The starting design is a 63-residue minibinder that lays two helices against its target, an HPt domain-containing protein from Alphaproteobacteria. All structures and outcomes here are computed, and none is measured.

Target sequence: MKVRLSLNQRYGVYLENDPMPHHPSPIDHTHLDNFTGGDKALQDEVIDIFIKNAPNYFAALETSSPQDWRTALHRLKGAARSIGAKPLALLAQTAEKAEPKDYEAHRCALRQEIARLKSTIAR

Starting binder: NKKEKRLDLLIKLLIILTKKAYSAAVSSASNSSDDDDDALYEAAELYIMVLNEVFKFIEEQQQ

The two are predicted to dock like this:
């Protein structure tokens, strides 16, 4: 029985084809174009509104209640999807199913993604 | 001026979101797809955020 895997099998198609994390744009601008009819000022305003309101969603995540946690993340997921923030929405979807012992790790991941989103707005 | 232009944008967003919520509600009533329910709640979440900004704008005018 061959127990030793080749380096190619271990680092194979899965790792060599994707050696870096896949980090798409924080905002899907095609989504915003469809939503706003291509109005750039509206797109900028939608993103600014989300940024200004994100602290409210994150404040709701400071809970140990699984019911409150799931409710807060379901809302954050909806808000992120509404503006085309698909990476953030996926993180919220994953966090929604987490057990309490993992809540802080998910808060950190969500904070990092919102920071990445803010840095791409250039203001 | 910039404050009046921002209010115009907020109003336009409320109108767009009202239309999206109506369309999603009509579609949800016609079938029981979870995707239609997701569209309605997504529009509602953004609508709430826009309303919060309107209330902040009004509060700032009173200062």
């Amino acid at each position: 029985m061959k127990v030793r895997l080749s380096l190619n099998q271990r680092y194979g198609v899965y790792l060599e084809n994707d050696p870096m994390p896949h980090h798409p744009s924080p905002i899907d601008h095609t989504h915003l174009d469809n939503f706003t009819g291509g109005d750039k000022a509206l797109q900028d305003e939608v993103i600014d509104i989300f940024i200004k309101n994100a602290p409210n969603y994150f404040a709701a995540l400071e809970t140990s209640s699984p019911q409150d946690w799931r409710t807060a993340l379901h809302r954050l997921k909806g808000a992120a999807r509404s503006i085309g923030a698909k990476p953030l929405a996926l993180l919220a979807q994953t966090a929604e199913k987490a057990e309490p012992k993992d809540y802080e790790a998910h808060r950190c991941a969500l904070r990092q993604e919102i920071a990445r989103l803010k840095s791409t707005i250039a203001r | 001026n910039k404050k009046e232009k921002r209010l115009d944008l907020l109003i336009k967003l409320l109108i767009i979101l009202t239309k999206k919520a109506y369309s999603a509600a009509v579609s949800s009533a016609s079938n029981s797809s979870d995707d239609d329910d997701d569209a309605l709640y997504e529009a509602a979440e953004l609508y709430i955020m826009v309303l919060n900004e309107v209330f902040k704008f009004i509060e700032e005018q009173q200062q």

The binder's first helix covers target Phe35, Leu42, Glu45 and Val46. Its second runs along the target from His74 to Ser82 and reaches Asn53 and Tyr57. Mutations are always in the binder, and the residues they touch are the target's. Each variant is made from, and compared with, the best design so far, the incumbent.

What would you expect tyrosine 41 to glutamate and leucine 46 to histidine to do to binding? The tyrosine packs against target His74 and Gly78 and hydrogen-bonds to their backbone; the leucine touches Phe35 and Ser82.

Result: Probably nothing, by prediction, so the incumbent stays. The glutamate hydrogen-bonds to His74 and the histidine keeps the leucine's partners, which may explain the tie.

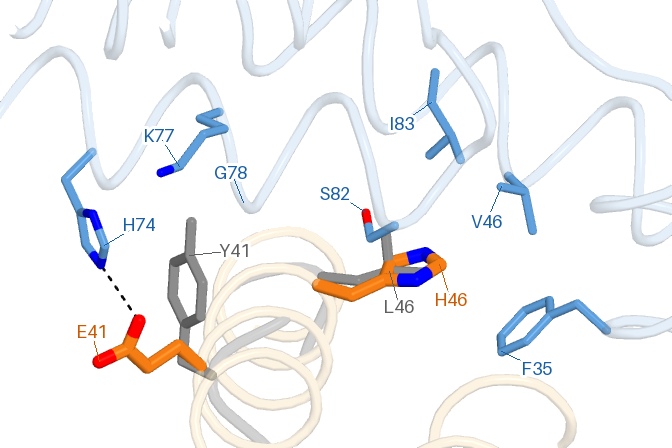
Tyrosine 41 to glutamate and leucine 46 to histidine near target Phe35, His74 and Ser82, with old side chains gray, new ones orange and target residues blue. Each close-up shows one of several predicted models, with close polar atoms joined by dashes; only those that persist from model to model count as bonds in the text.

If you tried leucine 9 to arginine, lysine 19 to isoleucine and glutamate 42 to aspartate, what would you anticipate? The leucine rests on target Ala41, Leu42 and Glu45, the lysine has no steady partner, and the glutamate forms a salt bridge with Arg81.

Result: A predicted improvement, and all three carry forward. The arginine pairs with Glu45, the aspartate keeps Arg81 and adds a backbone hydrogen bond with Ser82, and the isoleucine makes no steady contact. Binder Tyr41 loses its hold. Better charge pairing may contribute, though no mutation is isolated.

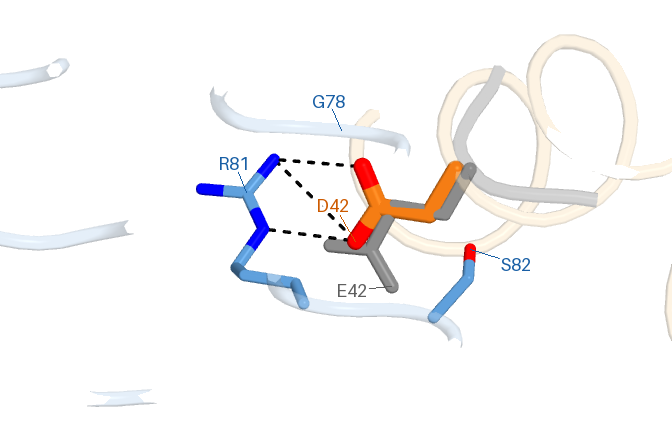
Glutamate 42 to aspartate beside target Gly78, Arg81 and Ser82.

Sort lysine 12 to arginine, lysine 20 to threonine and tyrosine 41 to phenylalanine, taken together, as stronger, weaker or unchanged. The lysines touch target Leu42 and Phe35 respectively; the tyrosine now has no steady contact.

Result: Stronger in the model, and this becomes the incumbent. The arginine gains a salt bridge to Asp39, the threonine only grazes Phe35, and the phenylalanine lies across His74, Arg75 and Gly78. Glycine's lack of a side chain plausibly leaves room for a flat ring.

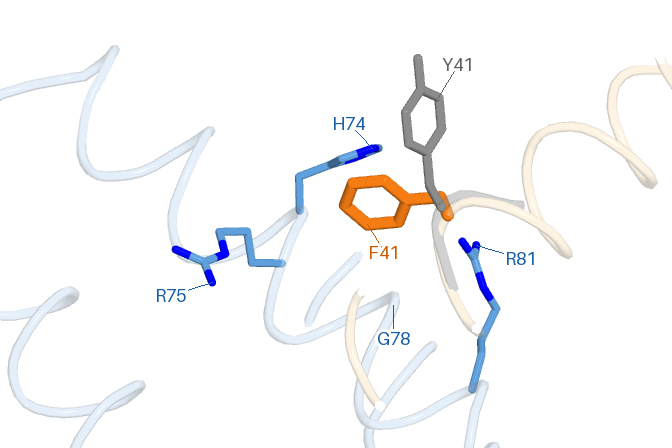
Tyrosine 41 to phenylalanine beside target His74, Arg75 and Gly78.

Is combining leucine 13 to phenylalanine, phenylalanine 41 to glutamine and leucine 46 to isoleucine deleterious? Position 13 touches target Leu42, Glu45 and Val46; 41 covers His74, Arg75 and Gly78; 46 meets Phe35, Val46, Ser82 and Ile83.

Result: Yes, predicted binding falls sharply, and the binder cannot be placed reliably. Reshaping three packing residues at once may spoil the fit.

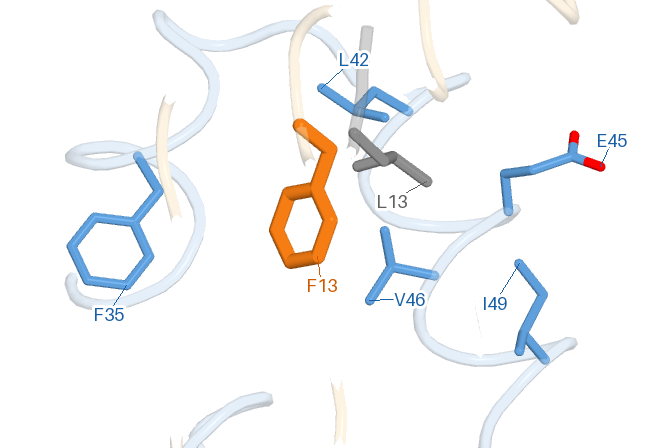
Leucine 13 to phenylalanine near target Leu42, Glu45 and Val46.

What might aspartate 38 to arginine, aspartate 42 to threonine and glutamate 53 to proline do to binding? Both aspartates pair with target Arg81, and the glutamate with Lys52.

Result: Weaken it greatly, the model predicts, leaving no trustworthy pose. Arg81 loses its acidic partners, and proline tends to break helices; either could be responsible.

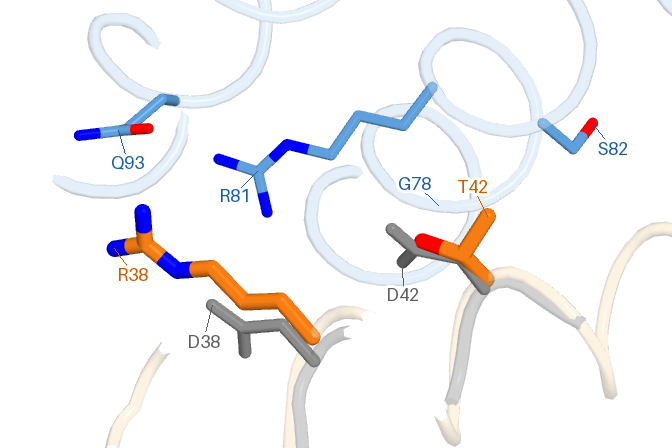
Aspartate 38 to arginine and aspartate 42 to threonine near target Arg81 and Ser82.

Suppose you tried phenylalanine 41 to tyrosine, leucine 46 to phenylalanine and glutamate 53 to asparagine. They replace the ring on target Gly78, the packing on Phe35 and Val46, and the bridge to Lys52. What follows?

Result: A steep predicted decline, with the placement uncertain. Earlier designs accommodate tyrosine at 41, so crowding at 46 or the lost charge seems likelier.

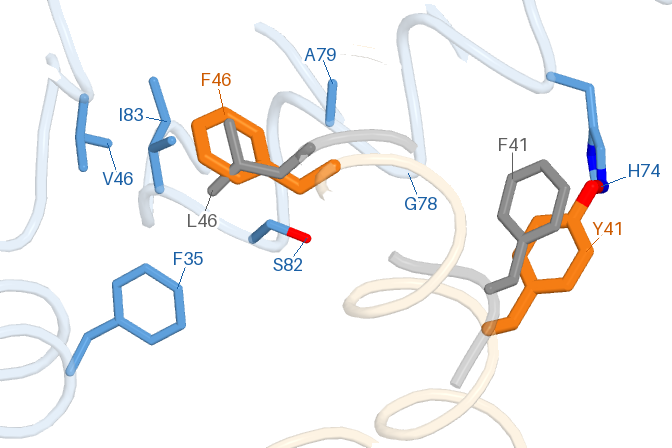
Phenylalanine 41 to tyrosine and leucine 46 to phenylalanine near target Phe35, Gly78 and Ser82.

Stronger, weaker or unchanged: where do arginine 9 to histidine, threonine 20 to glutamate and phenylalanine 41 to asparagine belong? The arginine pairs with target Glu45, the threonine brushes Phe35, and the ring covers His74, Arg75 and Gly78.

Result: Much weaker, as computed. The histidine packs without a salt bridge, the glutamate meets Phe35, and the asparagine finds no steady partner. Neighboring first-helix contacts also slip, suggesting a looser grip on both sides.

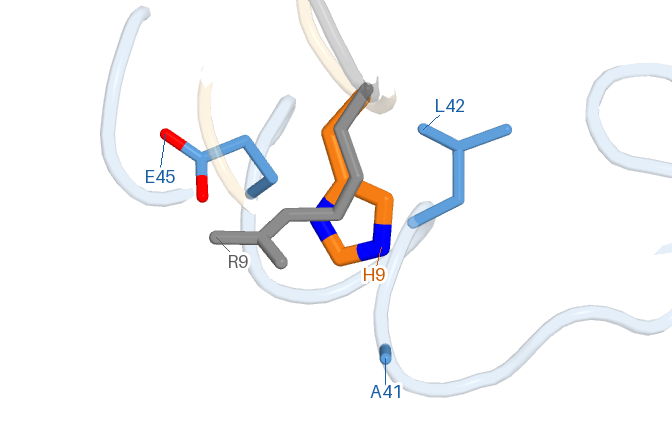
Arginine 9 to histidine beside target Ala41, Leu42 and Glu45.

Do glutamate 45 to tyrosine, leucine 46 to tryptophan and methionine 49 to glutamine harm binding? The glutamate bonds to target Tyr57 and Arg75, the leucine packs against Phe35 and Val46, and the methionine touches Phe50, Asn53, Tyr57 and Ala79.

Result: Yes, severely in the prediction, and no dependable complex emerges. The center of the interface probably cannot absorb so much bulk while losing a salt bridge and a nonpolar side chain.

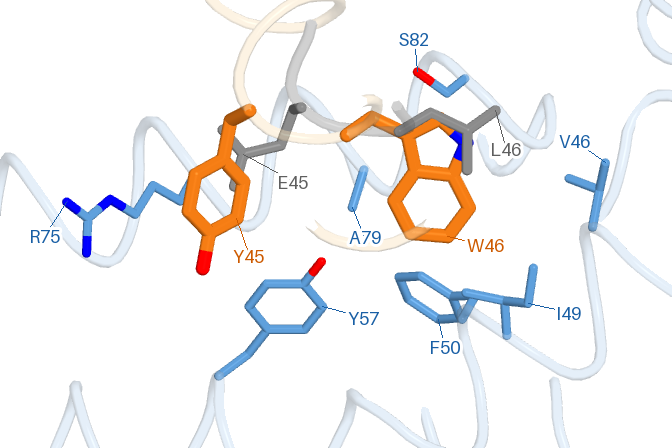
Glutamate 45 to tyrosine and leucine 46 to tryptophan near target Val46, Tyr57 and Arg75.

What do you expect from arginine 6 to alanine, leucine 13 to isoleucine and aspartate 38 to alanine? The arginine pairs with target Glu45, the leucine packs on Leu42, Glu45 and Val46, and the aspartate pairs with Arg81.

Result: Far weaker predicted binding, without a credible pose. Removing a charged anchor from each helix is a plausible cause.

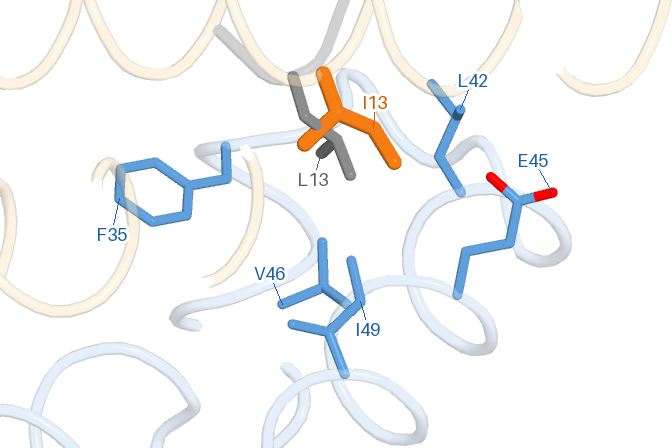
Leucine 13 to isoleucine near target Leu42, Glu45 and Val46.

And if leucine 13 to isoleucine comes instead with arginine 9 to serine and phenylalanine 41 to leucine? Here the bridge from 9 to target Glu45 and the ring over His74, Arg75 and Gly78 are replaced.

Result: A large computed decline. The isoleucine retains the leucine's partners, but the serine scarcely reaches the target and the new leucine touches only His74. That points toward positions 9 and 41, without clearing 13.

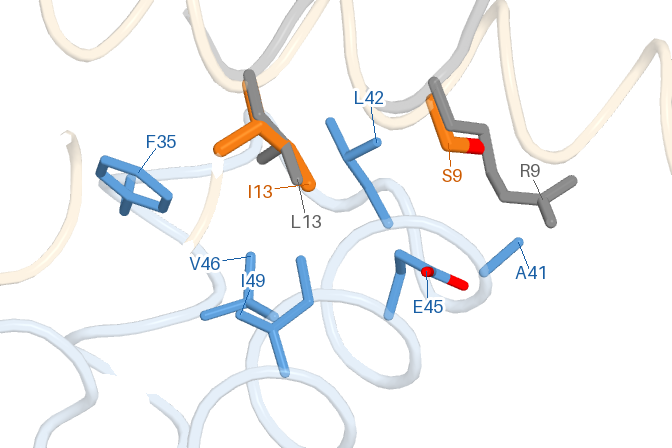
Arginine 9 to serine and leucine 13 to isoleucine near target Ala41, Leu42 and Glu45.

Would you file aspartate 38 to glutamate with valine 50 to threonine under stronger, weaker or unchanged? The aspartate pairs with target Arg81; the valine just brushes Ile49.

Result: Stronger by prediction, and both mutations join the incumbent. The glutamate keeps Arg81 and the threonine packs against Ile49. Binder Arg6 gains a bridge to target Asp48, while binder Glu53 loses its bridge to Lys52. The longer acid may let the binder settle more comfortably.

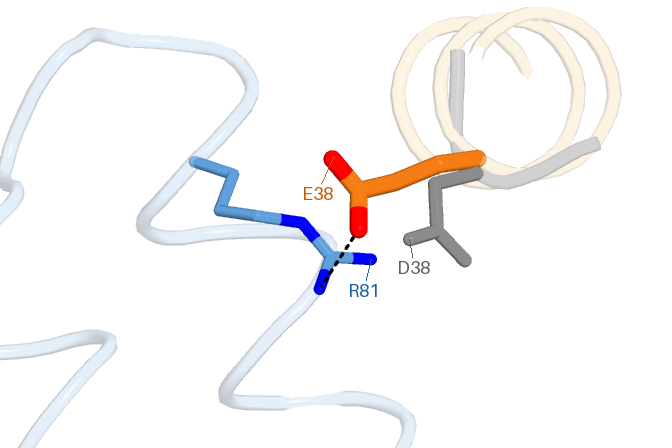
Aspartate 38 to glutamate beside target Arg81.

Are serine 33 to glycine and alanine 39 to arginine deleterious? Neither the loop serine nor the second-helix alanine steadily touches the target.

Result: No, they are predicted to be about neutral, and are not kept. The replacements make no steady contact either, which probably explains it.

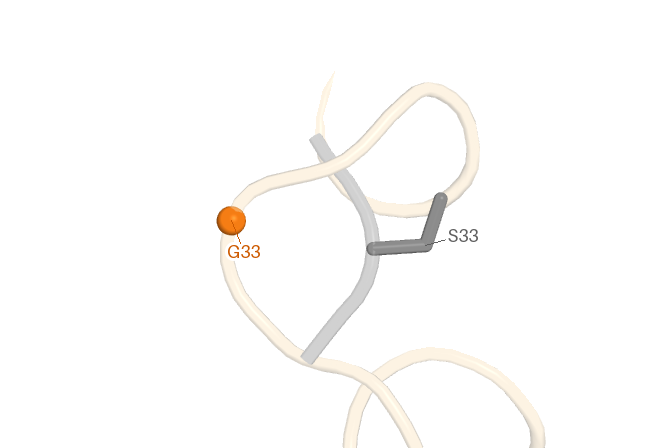
Serine 33 to glycine, with the old binder laid onto the new pose and no target residue close enough to draw.

How should arginine 6 to lysine, phenylalanine 41 to threonine and asparagine 52 to serine affect binding? The arginine bridges target Glu45 and Asp48, the ring covers His74, Arg75 and Gly78, and the asparagine hydrogen-bonds to Asn53.

Result: The model has it weakening greatly. The lysine keeps Glu45 but misses Asp48, while the threonine and serine only skim His74 and Asn53. Each replacement seems to lack the original's reach.

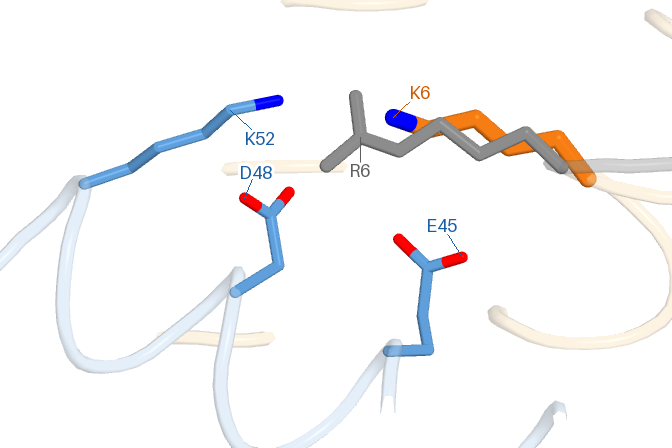
Arginine 6 to lysine near target Glu45, Asp48 and Lys52.

What would you anticipate from arginine 6 to aspartate, alanine 39 to glutamate and tyrosine 47 to lysine? Only the arginine has steady partners, target Glu45 and Asp48.

Result: A major predicted decline, with no reliable placement. An acid facing these acids should be repelled, although losing the tyrosine could also disturb the binder's own fold.

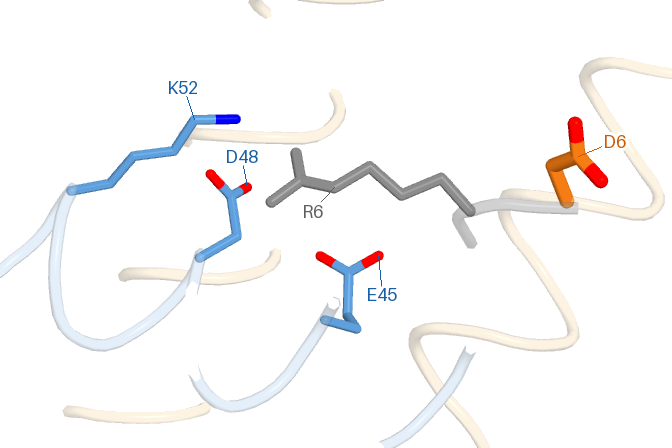
Arginine 6 to aspartate, laid onto the earlier design's pose, near target Glu45, Asp48 and Lys52.

Which bin takes glutamate 38 to lysine, aspartate 42 to isoleucine and leucine 46 to glutamine: stronger, weaker or unchanged? Both acids pair with target Arg81; the leucine touches Phe35, Val46 and Ser82.

Result: Far weaker, as modelled. The lysine has no steady contact, the isoleucine packs on Arg81 and Ser82, and the glutamine hydrogen-bonds to Ser82 but leaves Phe35 and Val46. That bond apparently cannot repay the lost salt bridges and packing.

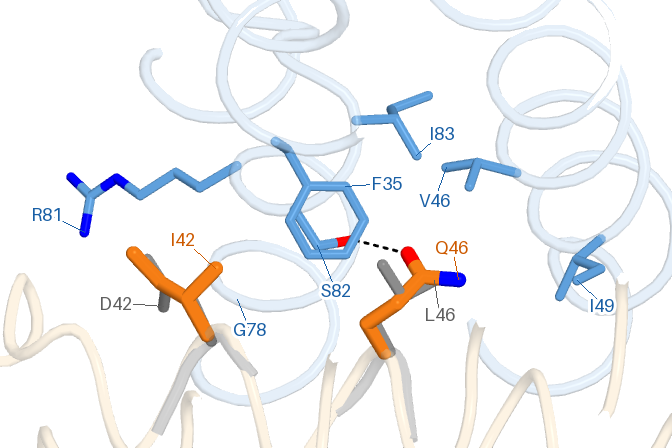
Aspartate 42 to isoleucine and leucine 46 to glutamine near target Phe35, Arg81 and Ser82.

Is binding harmed by arginine 12 to isoleucine, glutamate 45 to serine and leucine 46 to glutamate? The arginine pairs with target Asp39, the glutamate bonds to Tyr57 and Arg75, and the leucine packs on Phe35, Val46 and Ser82.

Result: Yes, heavily by prediction, and the pose is unresolved. Losing salt bridges while putting a charge against a nonpolar patch is the likely cost.

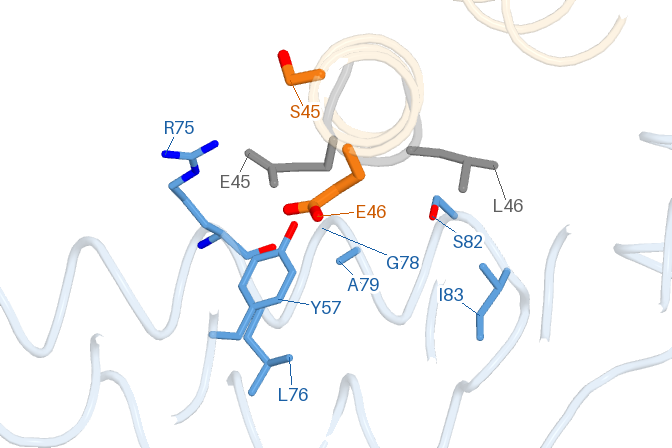
Glutamate 45 to serine and leucine 46 to glutamate, laid onto the earlier design's pose, near target Tyr57, Arg75 and Ser82.

The best design is the incumbent that acquired Glu38 and Thr50, along with the earlier Arg9, Arg12, Ile19, Thr20, Phe41 and Asp42. Its modelled interface is confident, and it is predicted to bind far better than the start.

Final binder: NKKEKRLDRLIRLLIILTITAYSAAVSSASNSSDDDDEALFDAAELYIMTLNEVFKFIEEQQQ

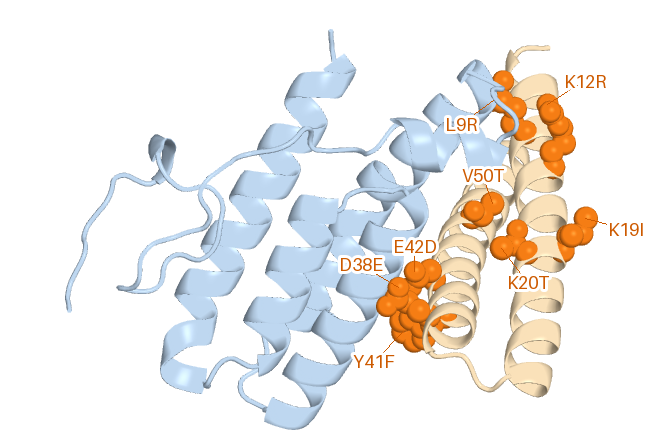
The final complex, with the target pale blue, the binder pale orange and side chains that differ from the start as orange spheres.

So what does this target want? The predictions favor opposite charges on the two helices: arginines at binder positions 6, 9 and 12 facing target Glu45, Asp48 and Asp39, and acids at 38, 42 and 45 facing target Arg81 and Arg75. Between them, binder Leu13, Ile16, Leu17, Leu46 and Met49 cover the nonpolar surface around target Phe35, Leu42, Val46 and Phe50. Binder Thr50 packs on target Ile49, and binder Asn52 and Glu53 hydrogen-bond to target Asn53.

They also favor phenylalanine at 41 over target Gly78 and leucine at 46, although glutamate and histidine there are tolerated together in the starting design. Since mutations come in groups, the cautions are inferences: avoid removing or reversing the paired charges, shrinking 41, putting bulkier rings or an acid at 46, and placing proline in the second helix.